Client: My target is an antibiotic biosynthesis monooxygenase from Actinomycetes, possibly just one domain of it, and I have an 87-residue minibinder.

The target sequence: MTDVREPTVRTWSATADAEGAGNYIRYFTGTLLPELRKLPGFEGAYLLRRDLDGNGTVELTAHTFWASPAAIRAFAGDDITVAIVEPEARAMLLEFDRAATHRSVAADARG

The starting design: GLMSVPEAMRELEELVKRGEMTREQHPIVEALVEYRDARRQYARLRAAGAPPSAYAEEAGDIRMFERFFKRVDLRLARPFLARFLGQ

The predicted pose of the binder on its target:
Amino acid sequence: MTDVREPTVRTWSATADAEGAGNYIRYFTGTLLPELRKLPGFEGAYLLRRDLDGNGTVELTAHTFWASPAAIRAFAGDDITVAIVEPEARAMLLEFDRAATHRSVAADARG
Amino acid sequence: GLMSVPEAMRELEELVKRGEMTREQHPIVEALVEYRDARRQYARLRAAGAPPSAYAEEAGDIRMFERFFKRVDLRLARPFLARFLGQ
């Protein structure tokens, strides 16, 4: 049996105040991303931010890129829809998704 | 008896507020409490023959906590082990 390449984006979102968002961005780039890079089939990530109006709340959305859903199982386990949020990260956030969503990559035009 | 996870989380927050637990220690002790609970629930549900979907969250949490423990200095939790994990 051979692995089938099926490029997949895993998406997860959370909210934080400005301090928490800064801390999470440092955690993501300094802690989480290096761990993800050790996993076979991890292909990269975007961490996106959007300042929500009126109160300093920040929405954070992570898109992680994987060679296939099988590769995601090394990170998330057999039920890949379960969100993986370490206690250190939870302390930085106001709210966070308990589930992650997945989409096949239909086209990739970034180069 | 046995301290519930919600009771433990409340006590952990109080220790942090009183300065008796550092911000570095808090997530490690929290993870250990939640990990033990997830391990217990996972084992109970498997022994009862439950379908994998019934313990998927526990399985994911266990995987996440074990990866987290490889990365952190577990010695930081030592002062709190007896109180929260029963030694």
């Amino acid at each position: 049996m051979t692995d089938v390449r099926e490029p997949t984006v895993r998406t997860w979102s959370a909210t934080a105040d400005a301090e928490g968002a800064g801390n999470y961005i440092r955690y993501f780039t300094g802690t989480l991303l290096p761990e993800l890079r050790k996993l076979p089939g991890f292909e990269g990530a975007y961490l996106l931010r959007r300042d929500l109006d009126g109160n300093g709340t920040v929405e954070l959305t992570a898109h992680t890129f994987w060679a296939s859903p099988a590769a995601i199982r090394a990170f998330a386990g057999d039920d890949i829809t379960v969100a993986i949020v370490e206690p250190e990260a939870r302390a930085m956030l106001l709210e966070f998704d308990r589930a992650a969503t997945h989409r096949s990559v239909a086209a990739d035009a970034r180069g | 008896g046995l301290m519930s996870v919600p009771e433990a989380m409340r006590e952990l927050e109080e220790l942090v507020k009183r300065g008796e637990m550092t911000r570095e220690q808090h997530p490690i002790v929290e993870a250990l409490v939640e990990y033990r609970d997830a391990r217990r629930q996972y084992a109970r549900l498997r022994a009862a023959g439950a379908p994998p979907s019934a313990y998927a969250e526990e399985a994911g949490d266990i995987r996440m906590f074990e990866r987290f423990f490889k990365r952190v200095d577990l010695r930081l939790a030592r002062p709190f082990l007896a109180r929260f994990l029963g030694q």

How does it sit on the target?

Consultant: The predictions cannot place it with confidence, so there are no reliable starting contacts to describe. Every structure and binding outcome here comes from computation, with no experimental measurement behind it.

Client: What happens with leucine in place of Met64, on the binder's third helix?

Consultant: It ranks worse, so the start remains the working design. Leucine is also hydrophobic, though shorter and branched, but neither version has a dependable pose to show why that matters.

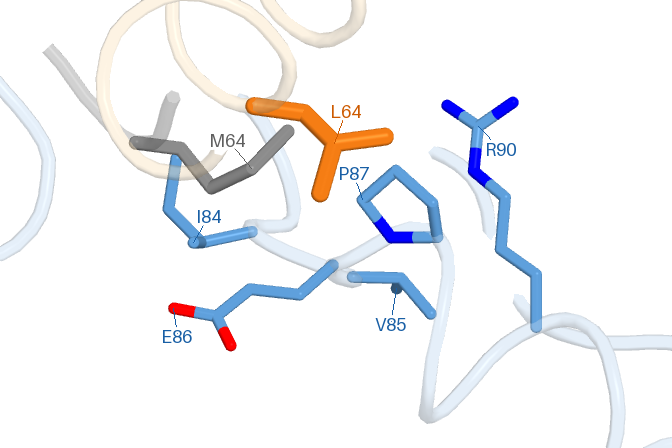
Leucine in place of binder Met64, with the old side chain gray, the new one orange, and target residues Ile84 to Pro87 and Risk-free Arg90 blue. Only one of the repeated predictions is pictured each time, with dashes for its possible hydrogen bonds; some don't hold up in repeat predictions, and the text doesn't count them.

Client: And methionine in place of Arg71, farther along that helix?

Consultant: That is computed to be unfavorable and is dropped. It removes a positive charge, but with the binder's placement uncertain before and after, I cannot point to a lost contact.

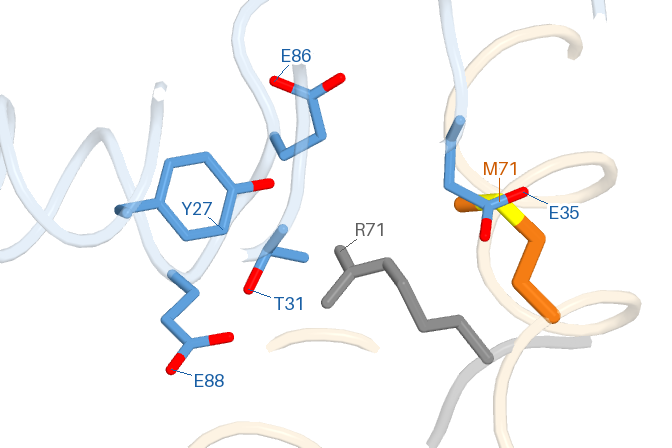
Methionine in place of binder Arg71, with target residues including Glu35, Glu86 and Glu88.

Client: How about serine in place of Ala56, also on the third helix?

Consultant: It ranks about the same, and alanine stays. Adding a hydroxyl group leaves the pose unresolved.

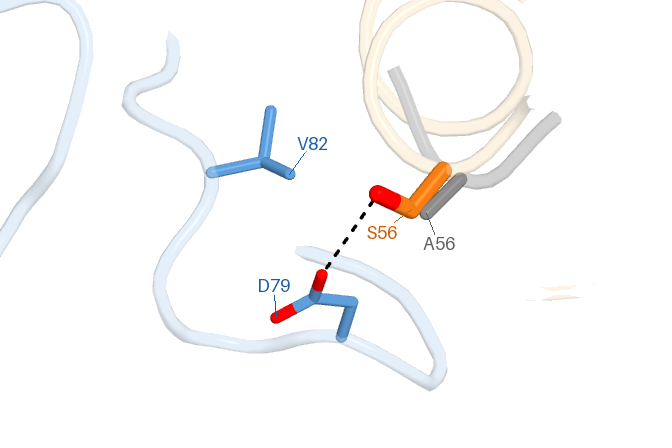
Serine in place of binder Ala56, with target Asp79 and Val82.

Client: What does tyrosine in place of Arg71 do?

Consultant: This variant ranks worse, again without a trustworthy pose. Both neutral replacements fall behind arginine, which suggests that its charge is useful, and we keep it.

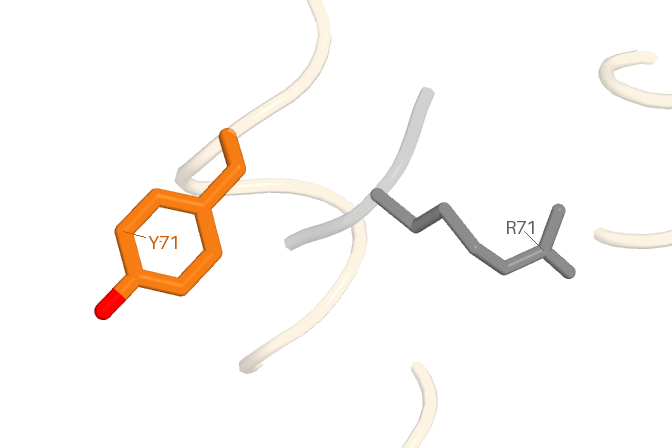
Tyrosine in place of binder Arg71, with the old binder laid onto the new pose and no target residue near enough to draw.

Client: And aspartate in place of Met64?

Consultant: It is computed to be unfavorable. A long hydrophobic side chain becomes short and acidic, but there are no reliable contacts to explain the result.

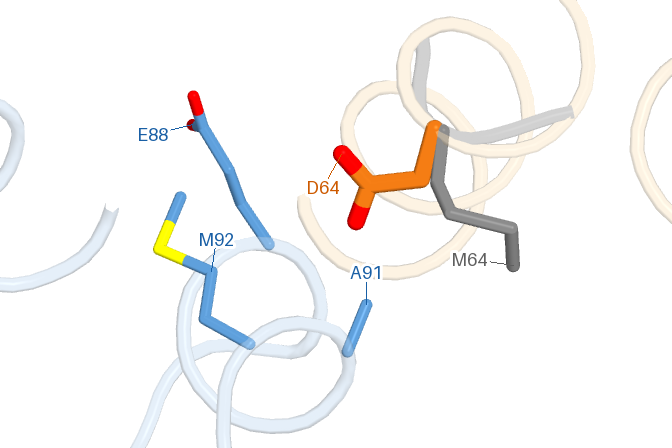
Aspartate in place of binder Met64, with the old binder laid onto the new pose and target Glu88, Ala91 and Met92 shown.

Client: What about the opposite charge, arginine in place of Met64?

Consultant: That ranks worse too, and the placement remains uncertain. The start is still the working design.

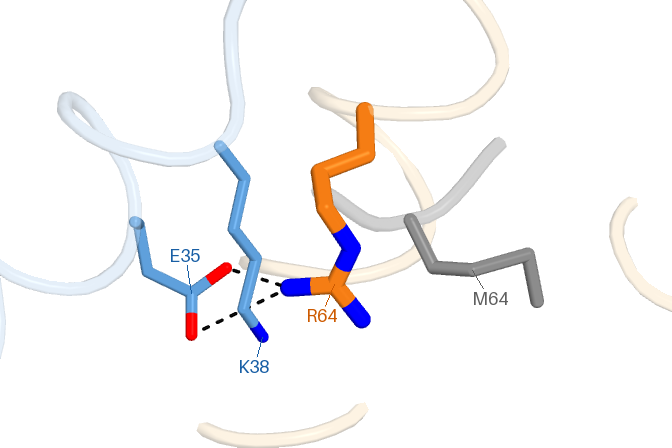
Arginine in place of binder Met64, with the old binder laid onto the new pose and target Glu35 and Lys38 shown.

Client: On the binder's first helix, how does lysine in place of Met9 fare?

Consultant: It ranks better, and Lys9 enters the working design. The binder now has a defined pose, yet the lysine makes no consistent contact with the target. Its effect may be indirect; its own contacts do not explain it.

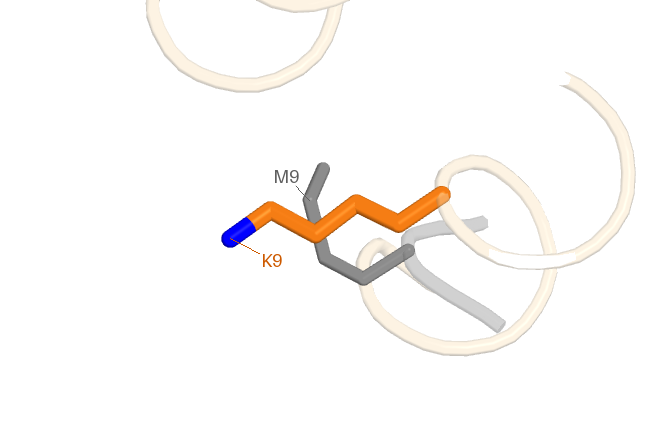
Lysine in place of binder Met9, with no target residue near enough to draw.

Client: With Lys9 present, what comes of arginine in place of Met64?

Consultant: The variant ranks far worse, so methionine stays. In the working design, Met64 rests against the target's Ile84, Glu86 and Pro87, where a loop meets a helix. With arginine, the binder can no longer be placed confidently. I infer that this patch suits a flexible, nonpolar side chain, despite the glutamate in it.

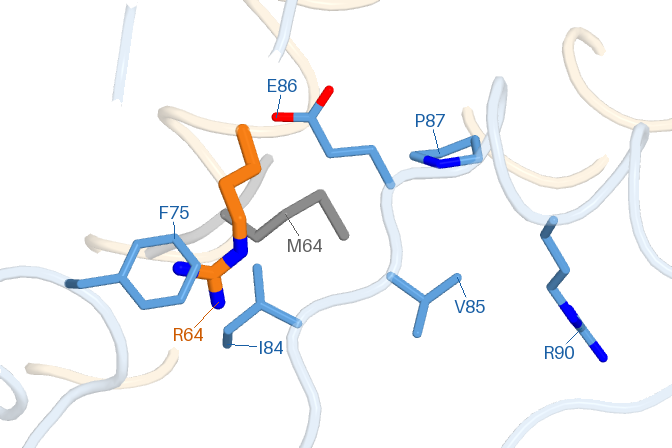
Arginine in place of binder Met64, with target residues including Ile84, Glu86 and Pro87.

Client: What about leucine in place of Glu30, on the binder's second helix?

Consultant: It ranks far better and is carried forward. The glutamate had no lasting partner on the target, whereas leucine lies against Arg90 and Ala91 in the target's helix. It probably suits the alanine's methyl group and the hydrocarbon stretch of the arginine.

The pose also shifts. Binder Lys9 gains a hydrogen bond to the backbone of target Leu94, binder Arg23 forms a salt bridge with target Glu19, and binder Glu13 comes near the like-charged target Asp17. Meanwhile, the binder's Ala56 and Arg63 leave the target's Asp79 and Gly77, respectively, and binder Arg67 loses its hydrogen bond to the backbone of target Phe75. The gain may reflect this whole rearrangement.

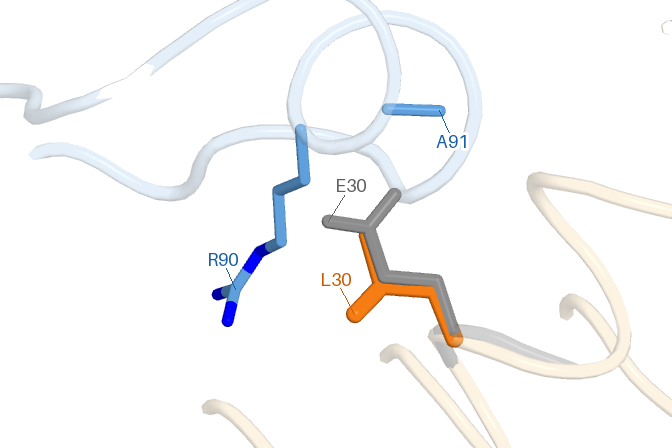
Leucine in place of binder Glu30, with the old binder laid onto the new pose and target Arg90 and Ala91 shown.

Client: How does isoleucine in place of Phe68, on the third helix, compare?

Consultant: It is computed to be strongly unfavorable, and we retain Phe68. The ring covers the target's Pro87 and Glu88, while the isoleucine variant has no dependable pose. Aromatic rings often stack well against proline, and a smaller, branched side chain probably cannot supply that broad face.

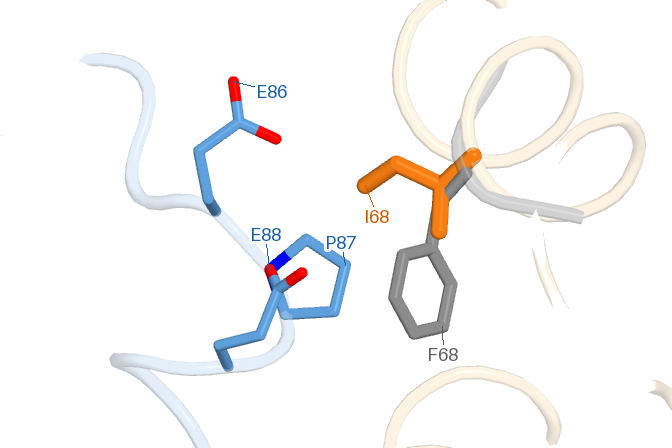
Isoleucine in place of binder Phe68, with the variant laid onto the earlier pose and target Glu86, Pro87 and Glu88 shown.

Client: And phenylalanine in place of Pro27, on the second helix?

Consultant: The ranking is essentially unchanged, so it is not adopted. Proline touches target Ala91, whereas phenylalanine meets target Glu88, and binder Leu30 loses its contact with target Arg90. The gains and losses may roughly cancel.

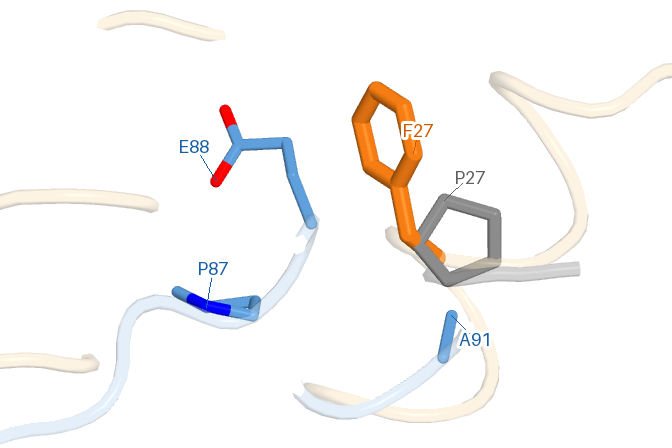
Phenylalanine in place of binder Pro27, with target Pro87, Glu88 and Ala91.

Client: What is the result of histidine in place of Leu30?

Consultant: It ranks far worse, and leucine stays. Histidine still reaches the target's Arg90, but gives up the contact with Ala91, which binder Pro27 also loses. Since both glutamate and histidine trail leucine by a wide margin, this spot appears to prefer a nonpolar side chain that covers both target residues.

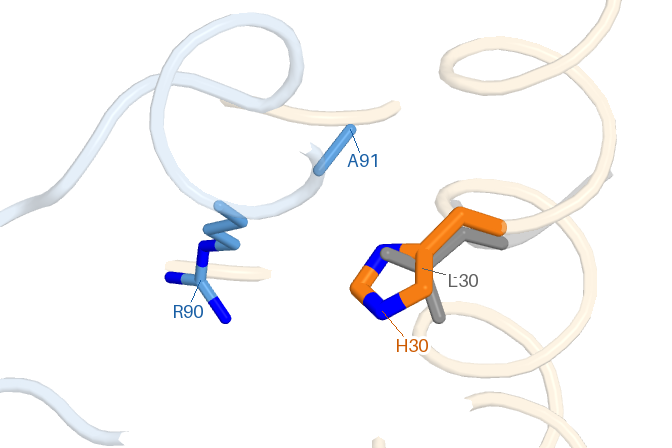
Histidine in place of binder Leu30, with target Arg90 and Ala91.

Client: How about valine in place of Pro27?

Consultant: That substitution is computed to be favorable and joins the working design. Where proline met only the target's Ala91, valine nestles against Pro87, Glu88 and Ala91. Replacing proline can also restore a backbone hydrogen bond in a helix, but phenylalanine could do that too and brought no gain. Valine's compact fit therefore seems the likelier reason.

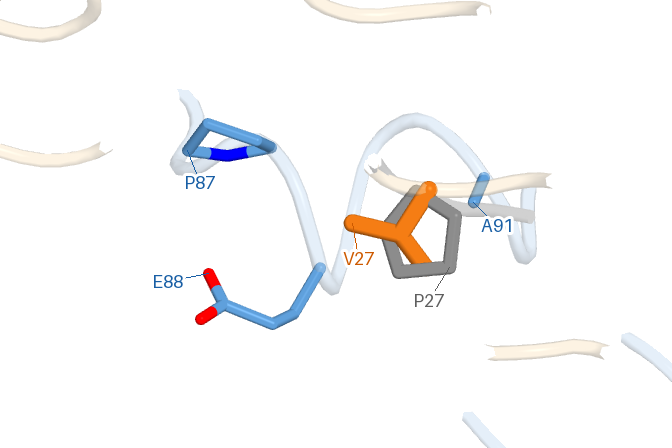
Valine in place of binder Pro27, with target Pro87, Glu88 and Ala91.

Client: What about arginine in place of Glu13, on the first helix?

Consultant: It ranks better, and we keep it. In the working design, Glu13 has no persistent target contact, while arginine lies against Leu94 on a target strand. Its long side chain may add enough packing to outweigh the loss of a hydrogen bond between binder Lys9 and the backbone of target Leu93. Despite the charge reversal, no new salt bridge appears.

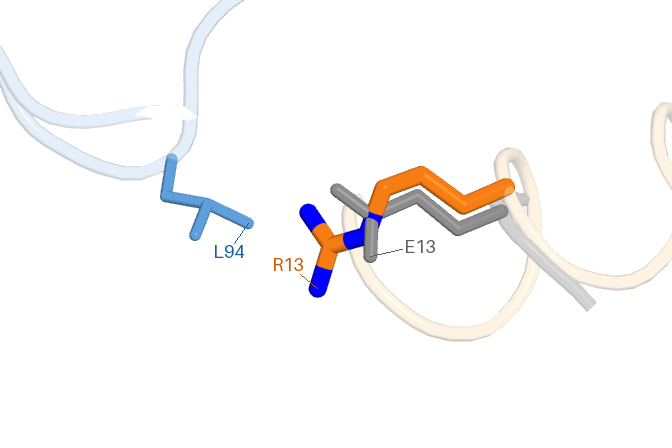
Arginine in place of binder Glu13, with target Leu94.

Client: In this working design, how does arginine in place of Met64 fare?

Consultant: It ranks far worse and is set aside. Arginine keeps methionine's contacts with target Ile84 and Glu86 but misses Pro87, and binder Val27 loses that proline as well. A new salt bridge between binder Glu57 and target Arg98 does not make up the difference, which suggests that packing around Pro87 matters more.

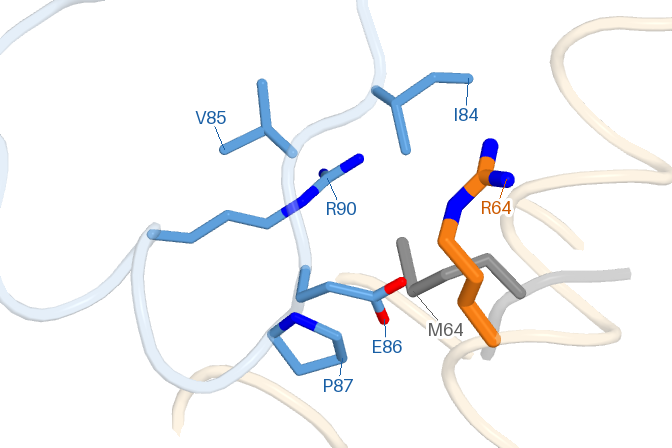
Arginine in place of binder Met64, with target Ile84 to Pro87 and Arg90.

Client: And aspartate in place of Met64, in the same design?

Consultant: This is computed to be strongly unfavorable, so Met64 remains. Aspartate loses the target's Ile84 and Glu86 and only grazes Pro87, from which binder Val27 again separates. It is probably too short and too polar for the patch.

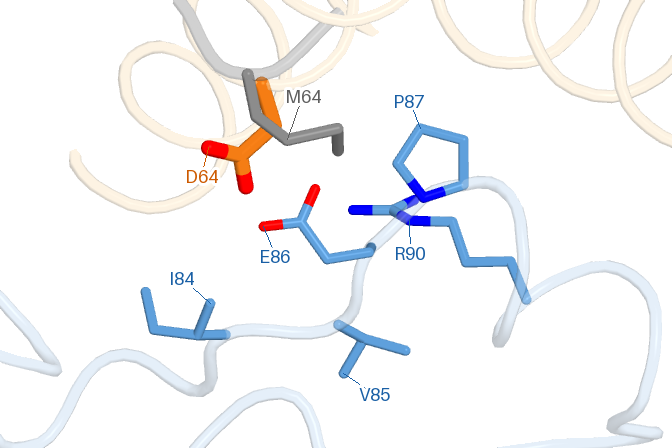
Aspartate in place of binder Met64, with target Ile84 to Pro87 and Arg90.

Client: Which design ranks best overall?

Consultant: The one with lysine in place of Met9, arginine in place of Glu13, valine in place of Pro27 and leucine in place of Glu30. It ranks far better than the start, and its interface is predicted with confidence.

Its sequence: GLMSVPEAKRELRELVKRGEMTREQHVIVLALVEYRDARRQYARLRAAGAPPSAYAEEAGDIRMFERFFKRVDLRLARPFLARFLGQ

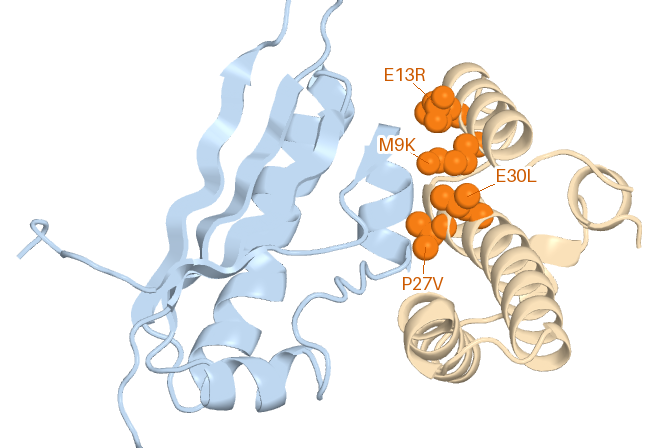
The whole final complex, with the target pale blue, the binder pale orange and the side chains that differ from the start as orange spheres.

Client: So what does this target want from a binder?

Consultant: The predictions favor well-fitted nonpolar packing on the target's stretch from Ile84 to Ala91, centered on Pro87. On the binder, that means flexible methionine at 64, an aromatic ring at 68, compact valine at 27, and leucine at 30 over target Arg90 and Ala91. The binder's His26, Ala31 and Phe65 add to this surface, though no variant tests them.

Charged side chains surround it. Binder Arg71 pairs with target Glu88, which may explain the preference for arginine there. Binder Arg23 pairs with target Glu19, and binder Glu34 and Asp61 with target Arg90, all untested by substitution. On the first helix, the predictions favor the long, basic Lys9 and Arg13, which respectively hydrogen-bond to the backbone of target Leu94 and rest against that residue.

They disfavor either charge at binder position 64, glutamate or histidine at 30, isoleucine at 68, and methionine or tyrosine at 71. Even leucine at 64 ranks worse in the starting design, so hydrophobicity alone seems insufficient: the side chain's shape also has to fit.